The target is a lipoprotein from Acinetobacter.

Target sequence: MKLTQKIYICFLSLILSGCYTTQFLTEPNYPTEAALVANAYENGLSADIDISYEQAFNHLKQAYQQCVAFTTEEDLVYSDNRLEEHLEMGTIFIKVYPNQFLQKTLVEGLTDHKTRITLFLPRAYPYAQSRFKRDLIRALGQDPECNIGVVVPVKN

Starting minibinder: DEFELLEFRVGKKTEVRIEPEDDKYFELSIRYGDKEKTGRVPKTLEALNEAVEEMLRELIEDKKEFENTLVDVFDTLYFLDKAREVRKRRN

A model of the two together, with the target as the first chain:
């Protein structure tokens, strides 16, 4: 076998399919905020960004309402939020009607220009790190494009 | 039959369509602008997510757009699956 064929074969080694473990294991029902937090992927993902907490909160609230929450004829996934100005803190949830918690995002003012974002996702959520990276960009107001989640269920 | 026909948009250019083909397979279609990919996918969410990633990687050249689109599709599928589970428990 020619040397060039050996080199070519080495470079053409099959790229193994990514070991991207998508987990669809049955997971606990999270009827409370505390249950979600106690079972969150890596106990929550956290980072500090250079923006005020109010701006980060407003950017994330808008992004979640436009990009993550959706309504079909039979299902409601909605965002619910609170702002506690005396604590310089905001909280945003993604919930399934009537009361299953699927996500918590905590927005904590550190200084006038620095905010800590913490994202709690269920342990079984796929690609939590990529979602967190996306949410940091959303919080900075630097992700203007957003899906309009139109889900059209088919009649059975 | 955990999934029914689903059709949704992601961003301005991407549409995802999932049809129940038979007892074992979905037909997954993803359109990106003028381009489209279609394939038969085993009826598991794991196989569906893998097929979505492969199709989006072939359809979307821009790395940032690919990653954002992938996250948005996975968000929609995950949260919709959870919403359907909650609905089934209520009924």

Every structure and binding outcome here comes from computation rather than experiment.

Problem: Any predicted binding penalty from the binder substitution A83K?

Solution: Yes, a penalty relative to the starting design, our initial reference. In the binder's second helix, A83 nestles against target D75 and V96. Lysine keeps only D75, and the binder shifts, separating its Y78 from target P122 and P126 and its F79 from target F70. The site probably lacks room for a long side chain, even one that complements the nearby charge.

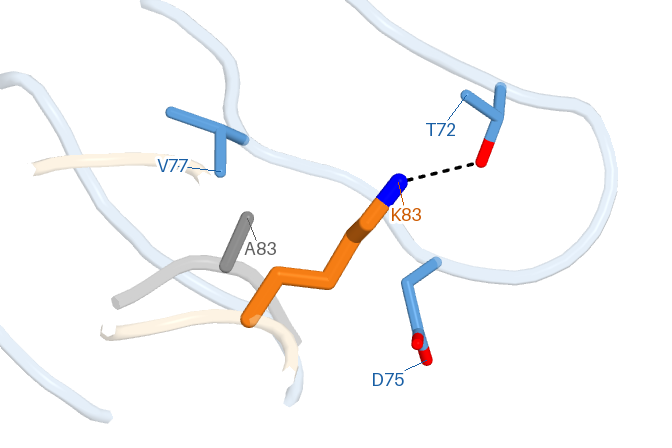
A83K beside target T72, D75 and V77, with the old binder overlaid on the new pose, the old side chain gray, the new one orange and target residues blue. These views use one predicted model apiece and draw its polar contacts as dashes; only those that persist from model to model count as bonds in the text.

Problem: Does predicted binding rise after L6I, N68Q and D72Y?

Solution: No, it falls sharply, and the mutant cannot be placed reliably on the target. In the reference, L6 on the first strand only grazes target V151. On the second helix, N68 makes a backbone hydrogen bond with target R134, and D72 forms salt bridges with target R134 and R138. Losing that negative charge is a plausible cause, though the substitutions are not separated.

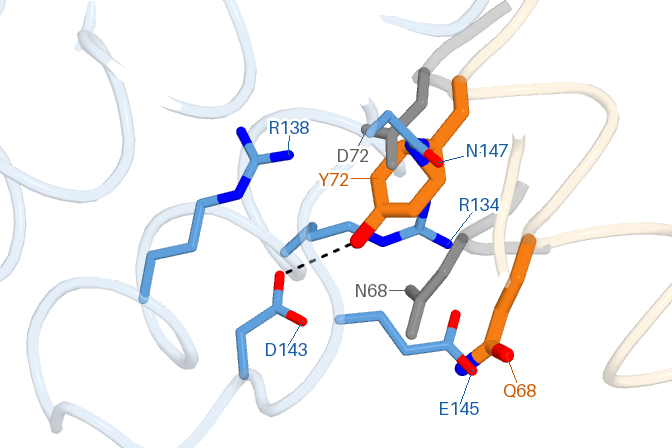
D72Y and N68Q with target R134, R138, D143, E145 and N147.

Problem: Would K64L, D72S and R87Y disrupt binding in the model?

Solution: Yes, predicted binding suffers. All lie in the second helix. K64 only brushes target Q142, and leucine finds no lasting partner. S72 trades its salt bridges for a hydrogen bond to target R134, while Y87 trades those with target E74 and D75 for a hydrogen bond to E74. Binder R84 pairs with target D75 in the shifted pose, apparently without making up the loss.

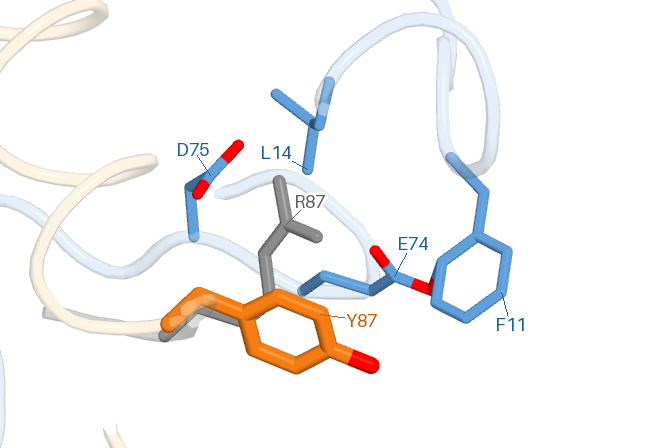
R87Y near target E74 and D75, with the old binder overlaid on the new pose.

Problem: Is the E4S mutant predicted to bind worse than the reference?

Solution: No, it is about equivalent. In the binder's opening loop, E4 rests against target N156, whereas serine meets target P153 as the pose shifts. This position seems not to need its charge. The starting design remains the reference.

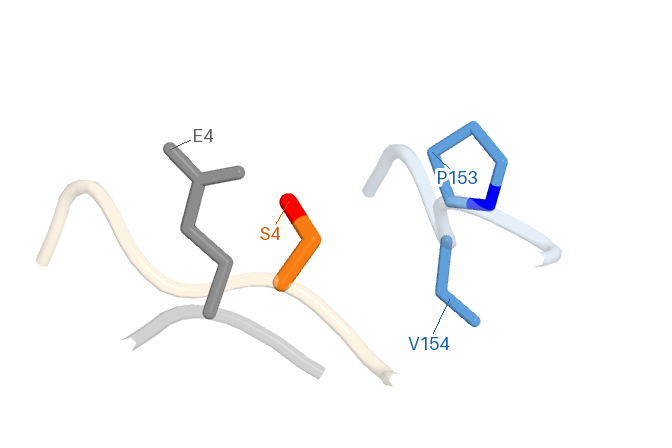
E4S beside target P153 and V154, with the old binder overlaid on the new pose.

Problem: Does V86A carry a predicted binding penalty?

Solution: No, it brings a bonus and becomes the reference. Late in the second helix, V86 presses against target V96 and Q100. Alanine only skims these and target Y30 and Y97, but the pose adjusts and binder R90 comes to lie against Y97. Trimming the branched side chain may let the helix settle more comfortably.

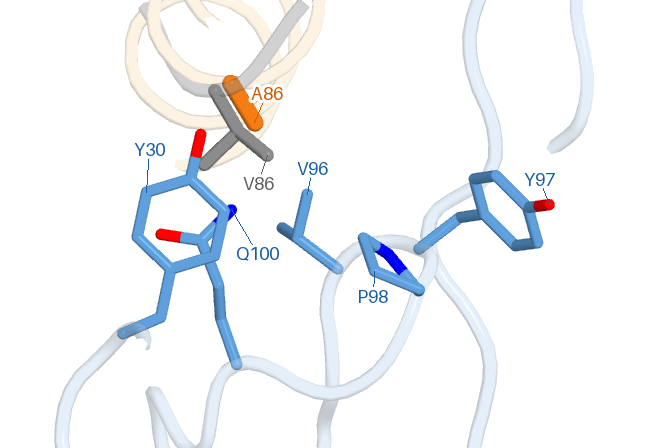
V86A among target Y30, V96, Y97, P98 and Q100.

Problem: Does modelled binding rise after N49F?

Solution: No, it stays roughly flat, and the reference stands. In the first helix, N49 hardly reaches target P126, while phenylalanine sits against it. Binder E53 and L70 also meet target Y127, but binder Y78 loses P126. The gains and the loss may simply cancel.

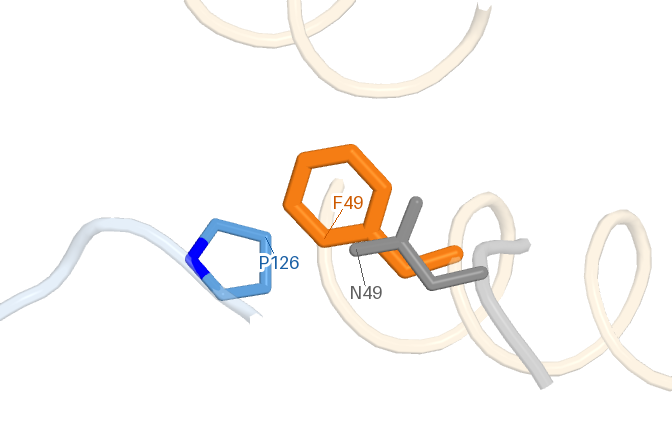
N49F beside target P126.

Problem: Would L6V, N49F and Y78F together disrupt predicted binding?

Solution: No, they enhance it, and all enter the reference. V6 gives up faint contacts with target V151 and V152, and F49 again covers target P126. In the second helix, F78 keeps target P122 and Y125 but exchanges P126 for A124. Removing the hydroxyl may suit this largely nonpolar loop. Since N49F alone changes little, the gain appears to need at least one of its companions.

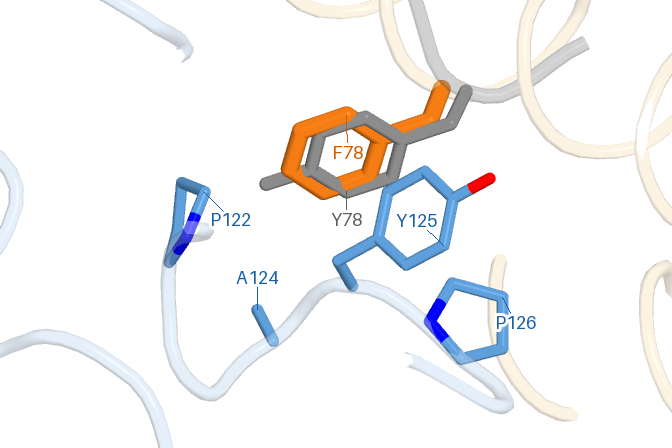
Y78F with target P122, A124, Y125 and P126.

Problem: Is the mutant with P20F, D75Y and R90G a worse predicted binder than the reference?

Solution: Yes, far worse. On the second strand, position 20 loses only a glancing touch with target N156. Binder D75, midway along the second helix, hydrogen-bonds to target Y125 and forms a salt bridge with target R131. Tyrosine touches both, and target V68, but makes neither bond. Near the helix end, G90 loses the hydrogen bond to the backbone of target Y97. These polar losses probably outweigh the added aromatic contact.

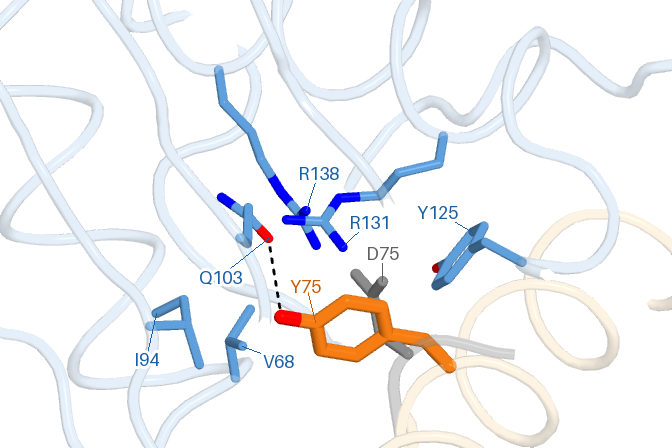
D75Y among target V68, I94, Q103, Y125, R131 and R138.

Problem: Any predicted penalty from F74I, F79L and R87D?

Solution: Yes, there is one. Along the second helix, I74 retains target P126 and Y127. F79 fills a hydrophobic patch of target V68, F70, V77, I94 and L102, and the smaller leucine no longer reaches V68. D87 replaces salt bridges to target E74 and D75 with a negative charge close to E74. Repulsion and poorer filling could both contribute.

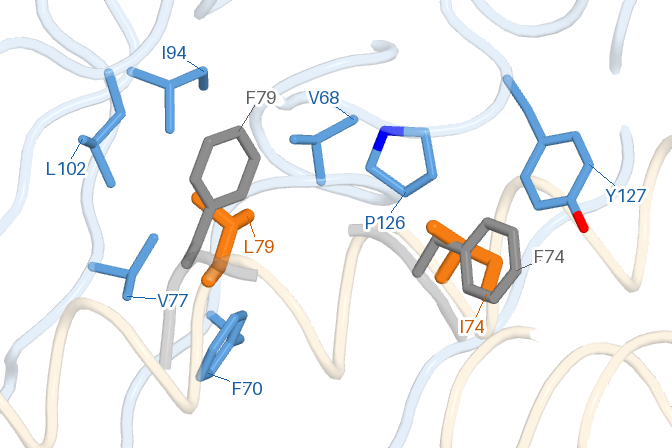
F79L and F74I with target V68, F70, V77, I94, L102, P126 and Y127.

Problem: Does computed binding rise after F74A, F78L and R84M?

Solution: Yes, it rises, making this mutant the reference. A74 touches target Y125 and Y127 instead of P126 and Y127, while L78 keeps target P122 and Y125 but releases A124. Further along the helix, M84 merely grazes target D75, as arginine does. In the shifted pose, binder F49 gains target Y125 and Y127, including a backbone hydrogen bond with Y127. The smaller side chains may let this loop approach the first helix, though no substitution can take sole credit.

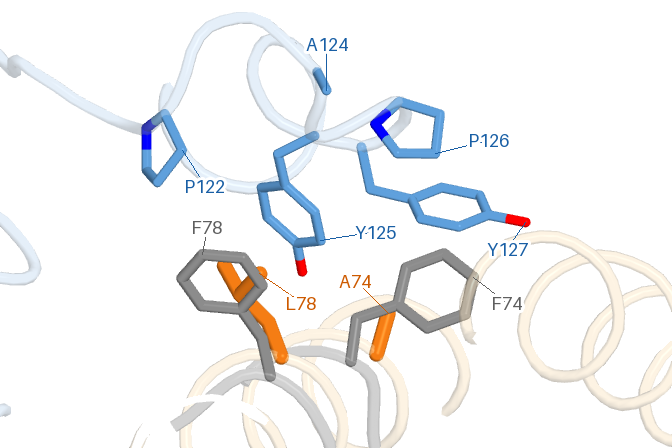
F78L and F74A against target P122, A124, Y125, P126 and Y127.

Problem: Would E7H, N68R and A74V be expected to disrupt binding?

Solution: Yes, the model has it weakening. H7, on the first strand, preserves the backbone pairing with target V152, and R68 preserves the backbone hydrogen bond with target R134. V74 adds target P126, but the pose moves and binder F49 loses target Y125 and its hydrogen bond with Y127. Valine may crowd the loop, and R68 brings positive charge near a target arginine.

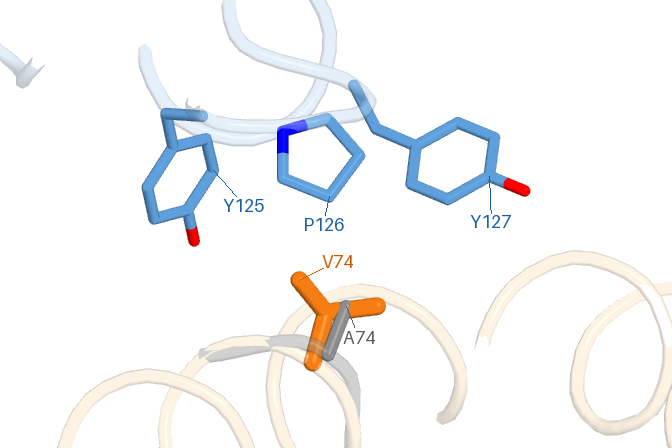
A74V beside target Y125, P126 and Y127.

Problem: Is the mutant with L70M, A86G and R89H predicted to be worse than the reference?

Solution: Yes, it is worse. Within the second helix, M70 keeps leucine's contact with target Y127, but G86 loses target V96. H89 gives up arginine's contacts with target N29 and Y30, including a hydrogen bond to the N29 backbone. Binder F49 again loses target Y125 and its bond with Y127. Glycine may take trimming too far, removing contact and loosening the helix, although its effect is not isolated.

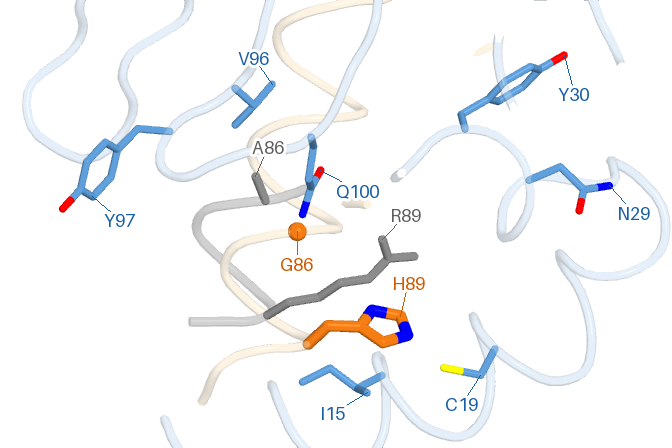
R89H and A86G near target N29, Y30, V96, Y97 and Q100.

Problem: Any predicted penalty from E7H alone?

Solution: None to speak of, and no bonus either, so the reference stays. Histidine loses the backbone hydrogen bond with target V152 and only brushes target V150 and V151. That bond seems dispensable, and the earlier penalty more likely involves N68R or A74V.

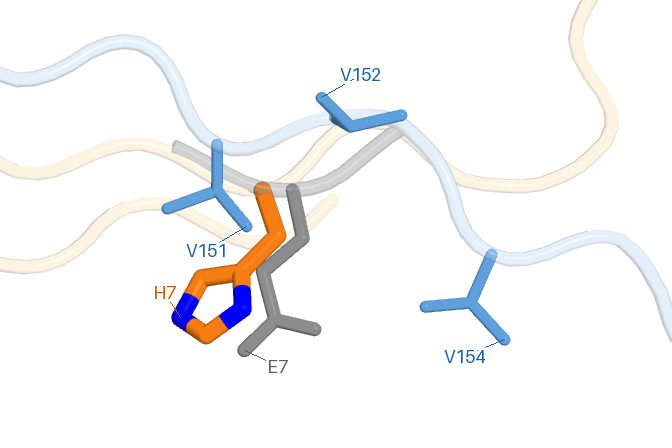
E7H alongside target V151, V152 and V154.

Problem: Does predicted binding rise after F49L, E53D and D72P?

Solution: No, it drops steeply. In the first helix, L49 keeps only target P126, losing Y125 and Y127, while D53 maintains the hydrogen bond to target Y127. P72 forfeits the salt bridges with target R134 and R138 and a hydrogen bond with target N147. Proline also lacks the backbone hydrogen a helix needs, so distortion may compound these losses.

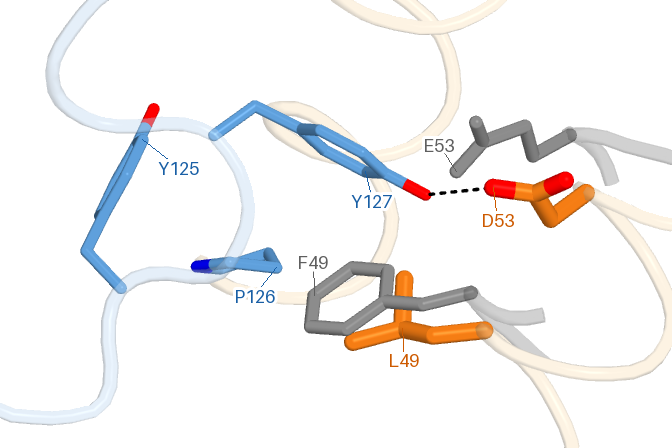
F49L and E53D with target Y125, P126 and Y127.

Problem: Would D72N, A74R and F79Y disrupt modelled binding?

Solution: Yes, severely. N72 hydrogen-bonds to target R134 and R138 but cannot form salt bridges. Bulky R74 keeps target Y127 and loses Y125, and binder F49 again loses Y125 and its bond with Y127. Y79 retains the hydrophobic patch and adds a hydrogen bond to target Q103, which does not rescue the mutant. Lost charge and crowding are likely causes.

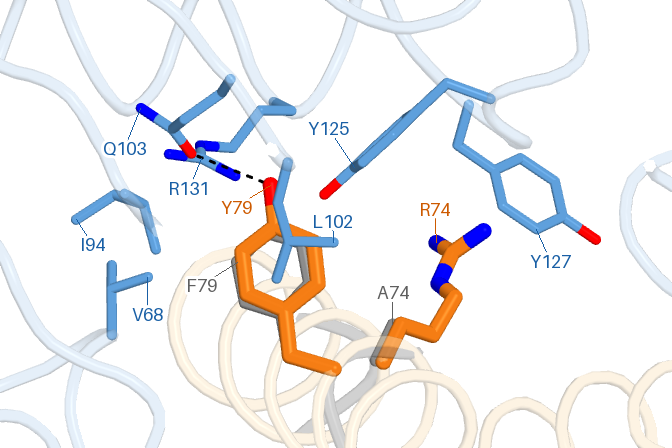
F79Y and A74R near target V68, I94, L102, Q103, Y125, Y127 and R131, with the old binder overlaid on the new pose.

The best design is therefore the reference established by F74A, F78L and R84M. It differs from the start by L6V, N49F, F74A, Y78L, R84M and V86A, and is predicted to bind far better, with a confidently modelled interface.

Final sequence: DEFELVEFRVGKKTEVRIEPEDDKYFELSIRYGDKEKTGRVPKTLEALFEAVEEMLRELIEDKKEFENTLVDVADTLLFLDKAMEARKRRN

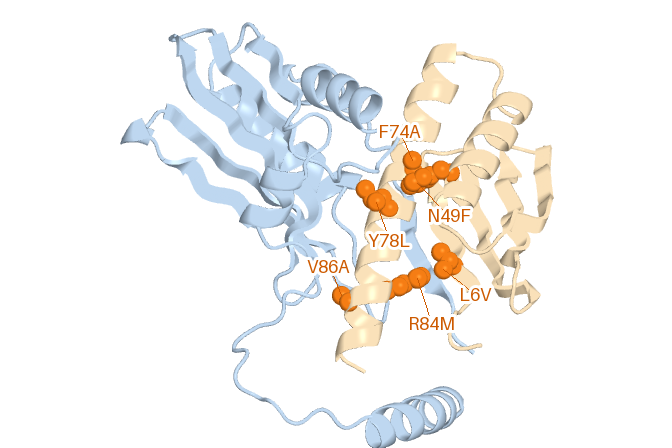
The final complex, with the target pale blue, the binder pale orange and side chains that differ from the start as orange spheres.

What does this target want from a binder? The predictions favor a helix with well-placed charges: aspartates at 72 and 75 facing target R131, R134 and R138, and arginine at 87 facing target E74 and D75. Every mutant replacing one of these fares worse, though always with other substitutions present. Between the charged sites, binder F79 fills the hydrophobic patch around target F70 and I94.

Against the target loop from P122 to Y127, the models favor phenylalanine at 49 combined with alanine at 74 and leucine at 78. Near target V96, they favor alanine at 83 and 86, with binder R89 and R90 reaching the target backbone nearby. Binder positions 4 and 7 appear more tolerant. The predictions argue against neutralizing or reversing the central charges, adding bulk at 74 or 83, and putting proline or glycine into the binding helix.